# Designing a minibinder for a Hymenobacter STAS/SEC14 protein

The surface this binder covers is mostly one helix, where greasy side chains alternate with arginines, together with the edge of a neighbouring strand. It belongs to a STAS/SEC14 domain-containing protein from Hymenobacter, and the 67-residue binder lays two helices across it.

Target sequence: MASRSVYFENAAGRVWEEPLNYLRLDYYAAPREEVAFRALLTHVLQAMVRRGWGKMLIDQRKMVPYSDAERAWLVDEWLPRAIREGGYRYGAVVLAESPFARVSMTRLALASRELGNTYKTFDNEDDAAAWLTQAVLAR

Starting binder: MNLSKELRQEIIDFIKSLTAFAARLSIFVNEYEGSEEDLKQTEKNLKEMDEYDEQGEKIMKKIKEQQ

Modelled complex:
Amino acid sequence: MASRSVYFENAAGRVWEEPLNYLRLDYYAAPREEVAFRALLTHVLQAMVRRGWGKMLIDQRKMVPYSDAERAWLVDEWLPRAIREGGYRYGAVVLAESPFARVSMTRLALASRELGNTYKTFDNEDDAAAWLTQAVLAR
Amino acid sequence: MNLSKELRQEIIDFIKSLTAFAARLSIFVNEYEGSEEDLKQTEKNLKEMDEYDEQGEKIMKKIKEQQ
Repeated sequence: MASRSVYFENAAGRVWEEPLNYLRLDYYAAPREEVAFRALLTHVLQAMVRRGWGKMLIDQRKMVPYSDAERAWLVDEWLPRAIREGGYRYGAVVLAESPFARVSMTRLALASRELGNTYKTFDNEDDAAAWLTQAVLAR
Repeated sequence: MNLSKELRQEIIDFIKSLTAFAARLSIFVNEYEGSEEDLKQTEKNLKEMDEYDEQGEKIMKKIKEQQ
């Protein structure tokens, strides 16, 4: 059984490659610098393209809310590329502790609703992972 | 820093309201199927998010003024 491995880490968070063929993105609690945020997400995209995995668990439990600029970049630049180039289809969100961060994530999910990916929210990572491992991808 | 009793209560009420709204949003996201009703409710939810953003900004301004 393959173990999980760290693909990339910086001040904004950490990207894992999970044994059951999904990516994991952990956001850290600290406020994010734009360069670090974009680098983190660019490495997620790189991993999706490299592995052909269109599934991601997003651990937002400690995350500060997305800024307007972060959300705009995700919707306008990152998500279209992740979907087109990486095959991104399913995002399983482990809900943030902060209601501010929860609302900011919903704004992202609803702003991106027509891009072709699906977000689901969960109270814990086990339920999120279970949902991802049942999801069917088109290759 | 000592916030007025009125502002502290306003913050508490805002956080309670936002928490309840966030819970409703989580359910909506999980039940979303793209129906016409879902699209209409999306617009209402986005507008309500903007209203919470505005209220939060007003509260932050009041906090800074009491600094």

The target helix presents P99, F100, R102, V103, T106, R107 and L110, with R113 in the loop beyond, while the strand offers Y119, K120 and T121. Each candidate mutates the current lead, the best binder so far. All structures and effects on binding here are computed estimates, not measurements.

1. Binder F28 rests on target L110, while binder L39 grazes target R113 and E114. With F28->S and L39->I, does the binder hold on any differently? Yes, its predicted hold is far weaker. No reliable bound arrangement emerges, perhaps because serine leaves L110 poorly covered, though either mutation could be responsible.

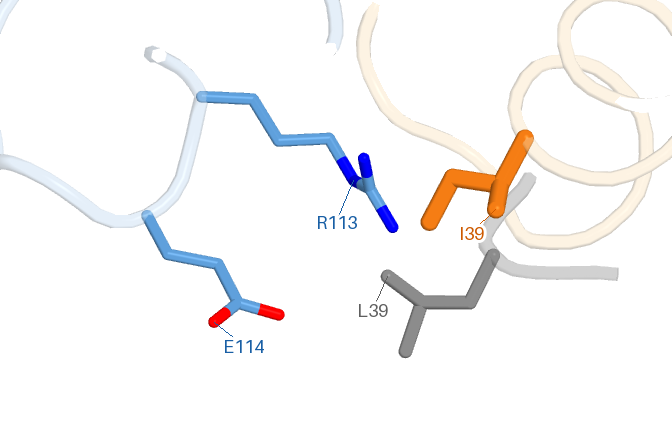
L39->I near target R113 and E114, with the old side chain gray, the new one orange and target residues blue. Throughout, dashed lines are the polar contacts of just the one model drawn; the text goes by what most predictions agree on, which may be fewer bonds.

2. Binder S26 brushes target L95 and T121, N45 brushes L110, and M49 nestles against V103, T106 and R107. Do S26->A, N45->Y and M49->I enhance binding? No, predicted binding is greatly diminished. The binder's placement becomes uncertain; branched isoleucine may not reach where flexible methionine does.

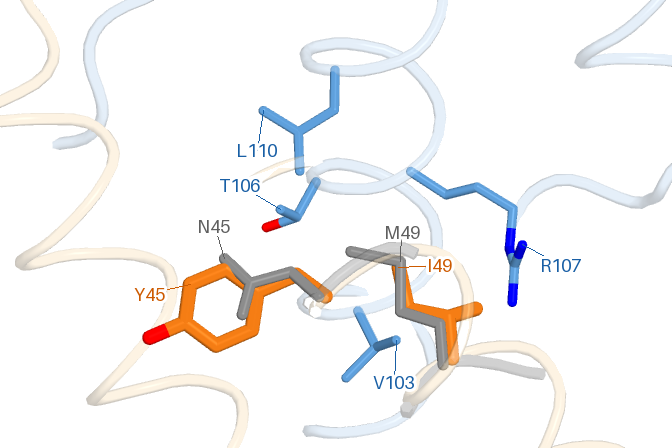
M49->I and N45->Y overlaid on the earlier pose, with target V103, T106, R107 and L110.

3. In the binder's first helix, F14 leans on target F100 and T19 just reaches P99. What is the likely effect of F14->W with T19->M? Likely a loss in binding. W14 keeps the F100 contact and M19 settles against P99, but binder I15 loses F100, suggesting that the extra bulk disturbs the fit.

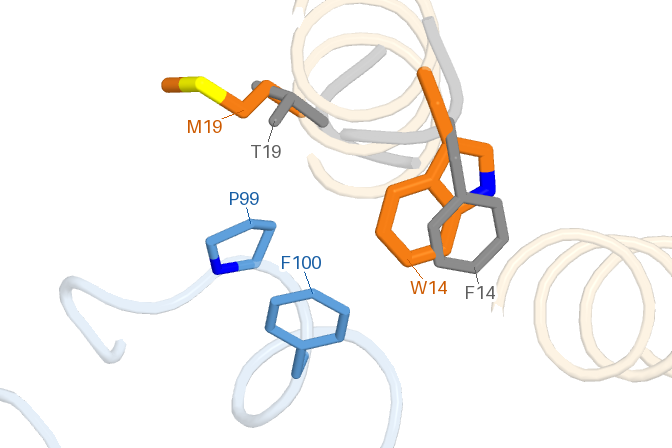
F14->W and T19->M beside target P99 and F100.

4. Binder loop residue Y32 lies against target R113, and L39 skims R113 and E114. Is a candidate with Y32->Q and L39->F worse at binding than the current lead? No, it is predicted to be better, and both mutations carry forward. F39 now lies against R113, while Q32 only grazes target L110. The new ring may take over tyrosine's job, since aromatic faces suit arginine's flat, charged end.

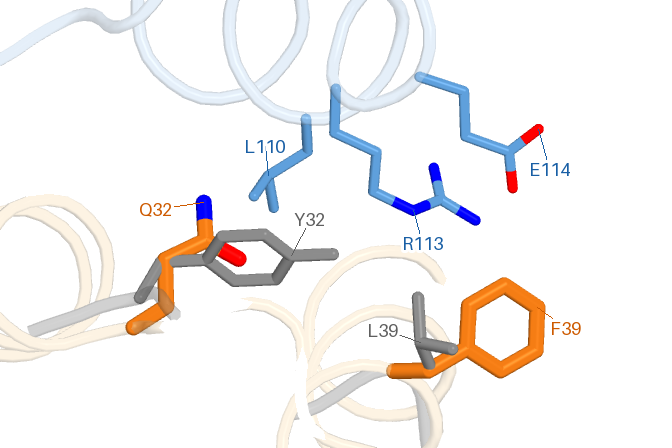
L39->F and Y32->Q with target L110, R113 and E114.

5. Binder L25 sits on target V103 and T106, and D53 forms a salt bridge with target R107. Tighter or looser after L25->I and D53->E? Looser, by prediction. I25 keeps T106 but loses V103, and E53 gives up the bridge and lies near the like-charged target D68. Either change could outweigh a new contact between binder V29 and target L110.

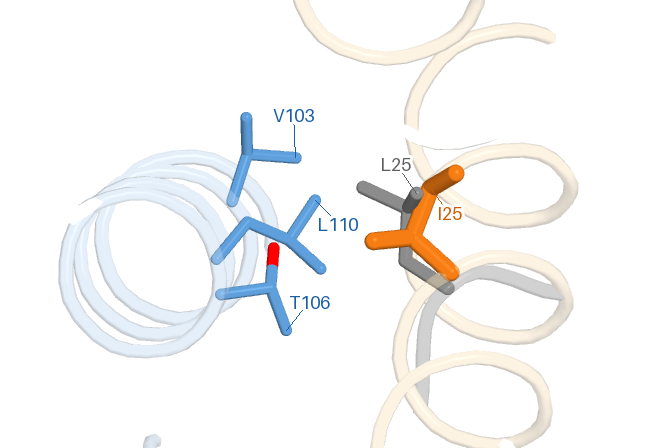
L25->I with target V103, T106 and L110.

6. One turn from L25 and its contacts with target V103 and T106, binder V29 lightly meets target T106, L110, Y119 and T121. Are L25->E and V29->S cause for worry or for hope? Worry: binding is predicted to worsen sharply. No convincing complex forms, plausibly because burying a charge against V103 is costly.

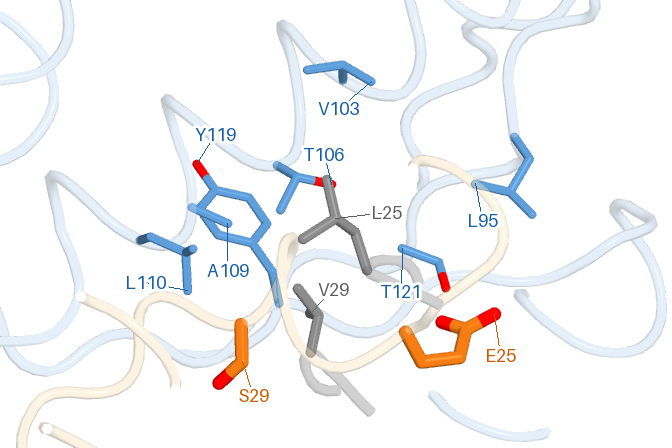
L25->E and V29->S overlaid on the earlier pose, near target V103, T106, L110 and Y119.

7. Binder S26 makes only glancing contact with target L95 and T121. Does S26->I alone change the binder's hold? Yes, the modelled hold is far weaker. The binder has no dependable placement, which suggests that a side chain branching next to the backbone crowds this spot.

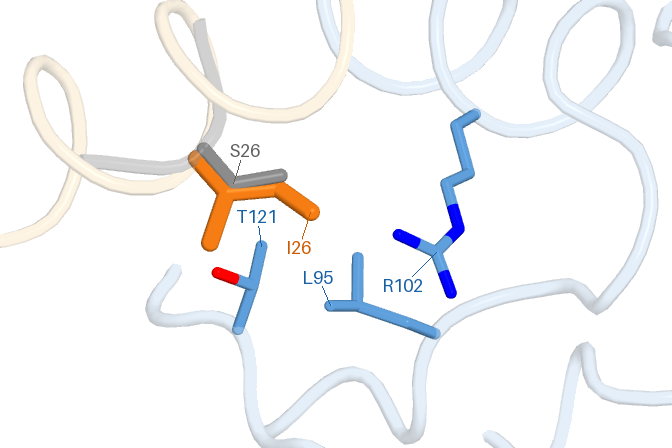
S26->I overlaid on the earlier pose, with target L95, R102 and T121.

8. On the binder's second helix, T42 meets target L110 and R113, and M49 covers V103, T106 and R107. Is binding enhanced by T42->Q and M49->V? No, it is predicted to fall steeply. The bound arrangement is unresolved. Valine may be too short to replace methionine, although Q42 could also contribute.

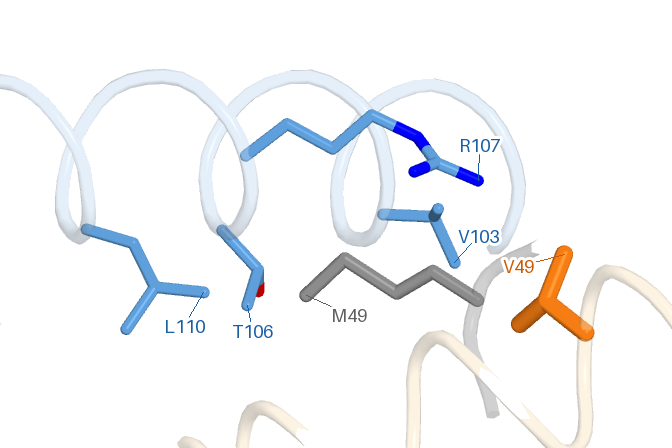
M49->V with target V103, T106, R107 and L110.

9. Binder V29 skims target T106, L110, Y119 and T121, while M49 presses on V103, T106 and R107. What should we expect from V29->I with M49->I? Likely a large loss in binding. No trustworthy pose appears even though both positions stay hydrophobic, so shape probably matters as well as greasiness.

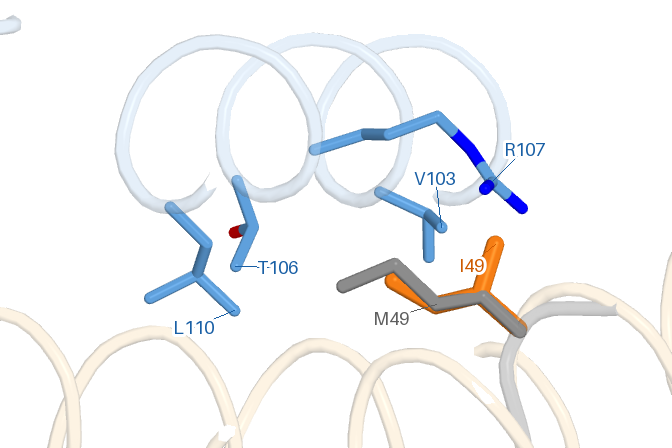
M49->I overlaid on the earlier pose, with target V103, T106, R107 and L110.

10. Binder S26 is still just within reach of target L95 and T121. Does S26->Q bind worse than the current lead? No, it is predicted to be about equivalent, and serine stays. Q26 rests against L95, while binder T42 loses target R113. Tolerance of glutamine suggests that isoleucine's trouble here is branching or lack of polarity, more than size.

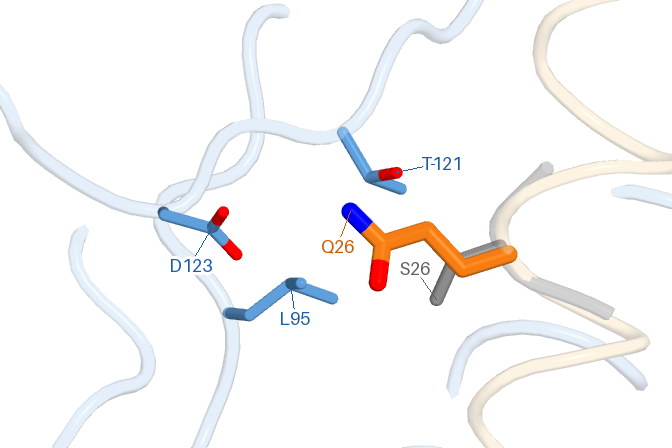
S26->Q with target L95, T121 and D123.

11. G56, in the binder's second helix, has no lasting contact with the target. Is binding tighter or looser after G56->Q? Tighter, in the prediction, and this candidate becomes the current lead. Q56 reaches target F100, probably covering more of its ring. Replacing flexible glycine may also steady the helix.

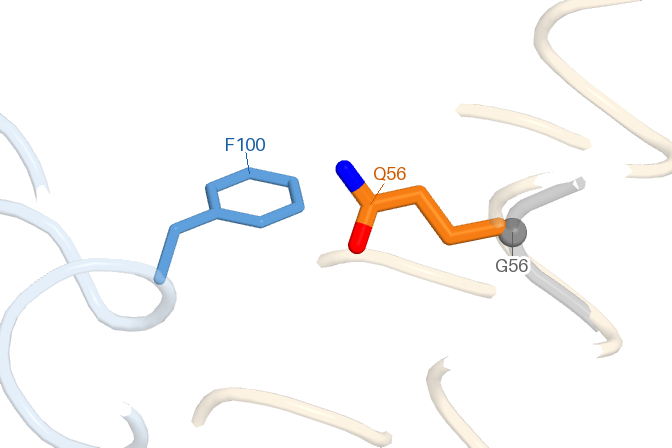
G56->Q beside target F100.

12. Binder L18 fits against target P99, F100 and V103, while N30 touches K120 and hydrogen-bonds to T121, including its backbone. Should L18->M and N30->V concern us or encourage us? Concern us, as predicted binding is much worse. The complex is no longer well defined. Valine's side chain cannot make those hydrogen bonds, a plausible cause, though M18 may share the blame.

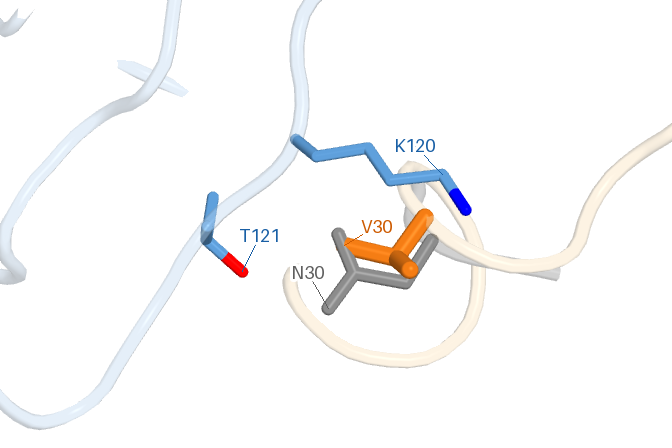
N30->V overlaid on the earlier pose, with target K120 and T121.

13. Binder T19 grazes target P99, and M49 lies across V103, T106 and R107. If we swap in T19->Y and M49->W, does the grip change? Yes, it is predicted to weaken greatly. The binder finds no clear seat, possibly because one or both rings are too bulky.

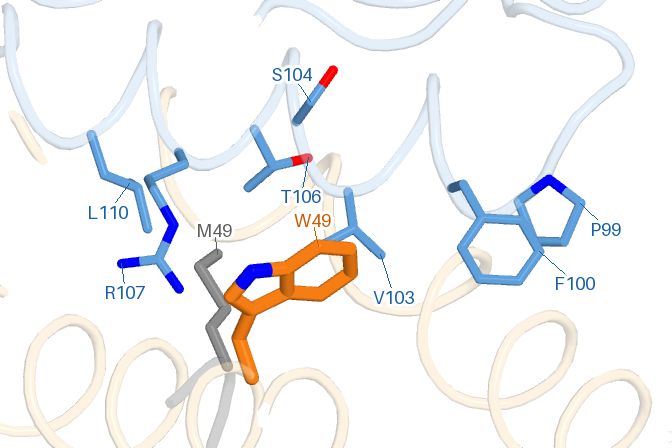
M49->W overlaid on the earlier pose, with target residues including V103, T106, R107 and L110.

14. N45, on the binder's second helix, only brushes target L110. Does N45->W enhance binding? No, predicted binding is essentially unaltered, and the mutation is not kept. Tryptophan also only brushes L110, so its extra surface apparently goes unused.

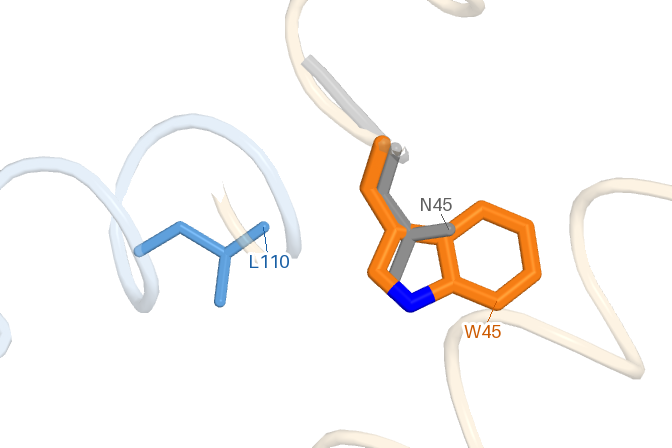
N45->W beside target L110.

15. Binder A22 tucks against target P99 and R102, M49 meets V103, T106 and R107, and D50 forms a salt bridge with R107. What is the likely effect of A22->T, M49->Y and D50->Q? A large predicted loss in binding. No credible pose remains. Crowding at binder position 22 or 49 could explain it, as could the missing charge.

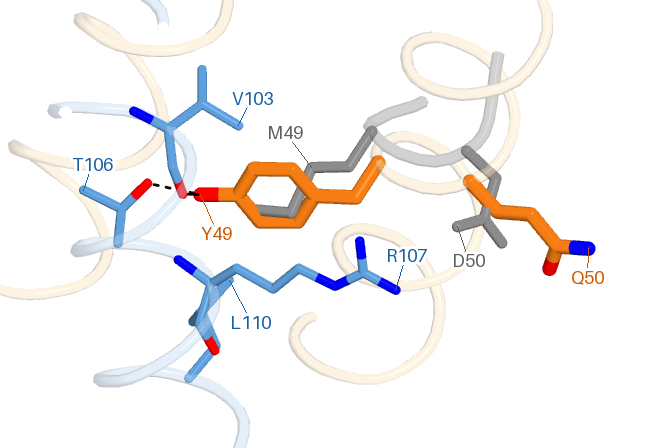
M49->Y and D50->Q with target V103, T106, R107 and L110.

16. Binder K5 makes no stable target contact, Q32 skims target L110, and F39 by now only skims R113. Do K5->P, Q32->Y and F39->L make binding worse than the current lead's? No, it is predicted to improve, and all three carry forward. Y32 regains R113, L39 grazes it, and binder V29 settles on target T106. This reverses candidate 4, and the contacts do not explain why both directions come out ahead. The binder's P5 or Q56 may alter the balance.

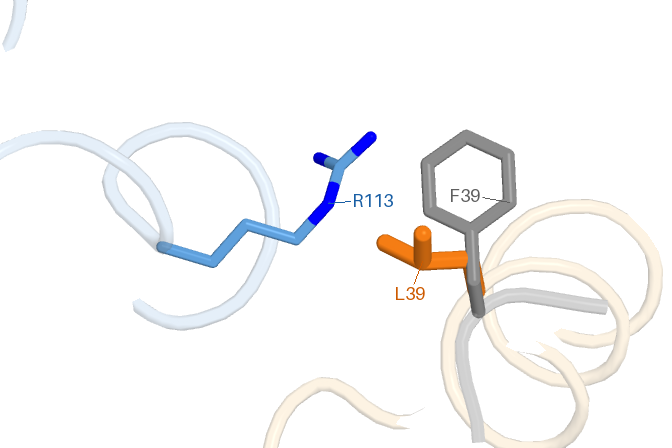
F39->L beside target R113.

17. Binder E43 has no regular target partner, M49 covers target V103, T106 and R107, and D53 pairs with R107's charge. Tighter or looser with E43->R, M49->F and D53->N? Far looser, as modelled. R43 still has no partner, F49 keeps V103 and R107 but misses T106, and N53 scarcely reaches R107. The lost packing and salt bridge may both matter.

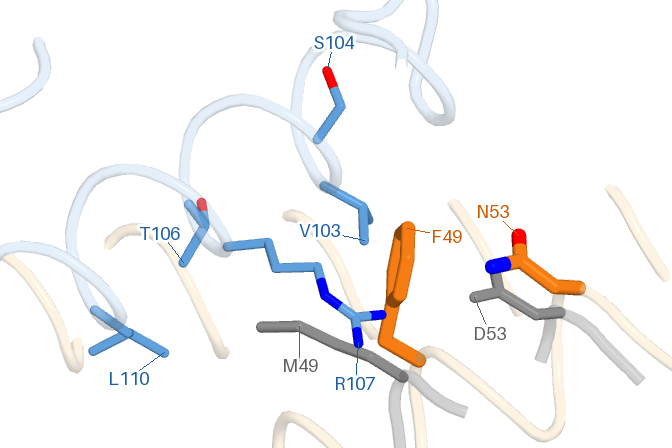
M49->F and D53->N with target V103, S104, T106, R107 and L110.

18. Binder L25 rests on target V103 and T106, while N30 meets K120 and hydrogen-bonds to T121. Should we be wary of L25->V and N30->I, or welcome them? Be wary: binding is predicted to drop sharply. The binder cannot be placed reliably, perhaps because valine shortens its reach and isoleucine removes its side-chain hydrogen bonds to the strand.

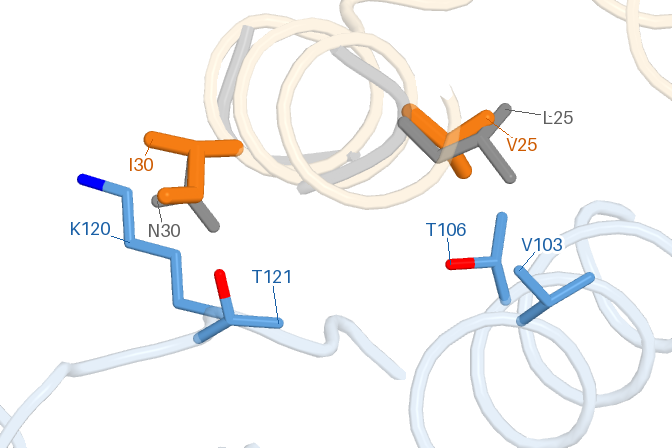
N30->I and L25->V overlaid on the earlier pose, with target V103, T106, K120 and T121.

The best design overall is candidate 16: MNLSPELRQEIIDFIKSLTAFAARLSIFVNEYEGSEEDLKQTEKNLKEMDEYDEQQEKIMKKIKEQQ

It differs from the start only by K5->P and G56->Q, yet is predicted to bind far better, with a confidently modelled interface.

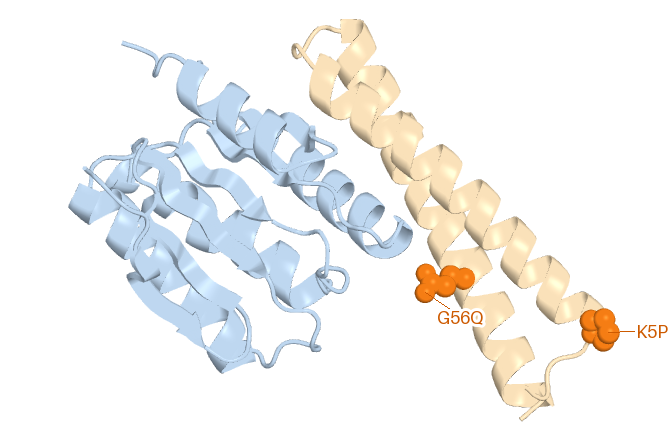
The final complex, with the target pale blue, the binder pale orange, and the side chains from K5->P and G56->Q as orange spheres.

The predictions favor a closely fitted hydrophobic face along the target helix. Binder F14, L18 and a small A22 cover the end around target P99 and F100. Binder L25 and M49 cover V103 and T106, while F28, T42 and L46 surround L110. Glutamine at binder position 56 adds contact with F100 and is the only gain traced to a single mutation.

Around that core, they favor aspartates at binder positions 50 and 53 for target R107, an aromatic ring at 32 or 39 for target R113, and a hydrogen-bonding asparagine at 30 for target T121.

They disfavor isoleucine at binder position 26, and extra bulk at 14 and 19 together. Every candidate that replaces binder L25, N30, M49 or either of those aspartates also fares worse, though always alongside other mutations. That warning recurs most at position 49, where the predictions favor long, flexible methionine over every branched or aromatic replacement tried.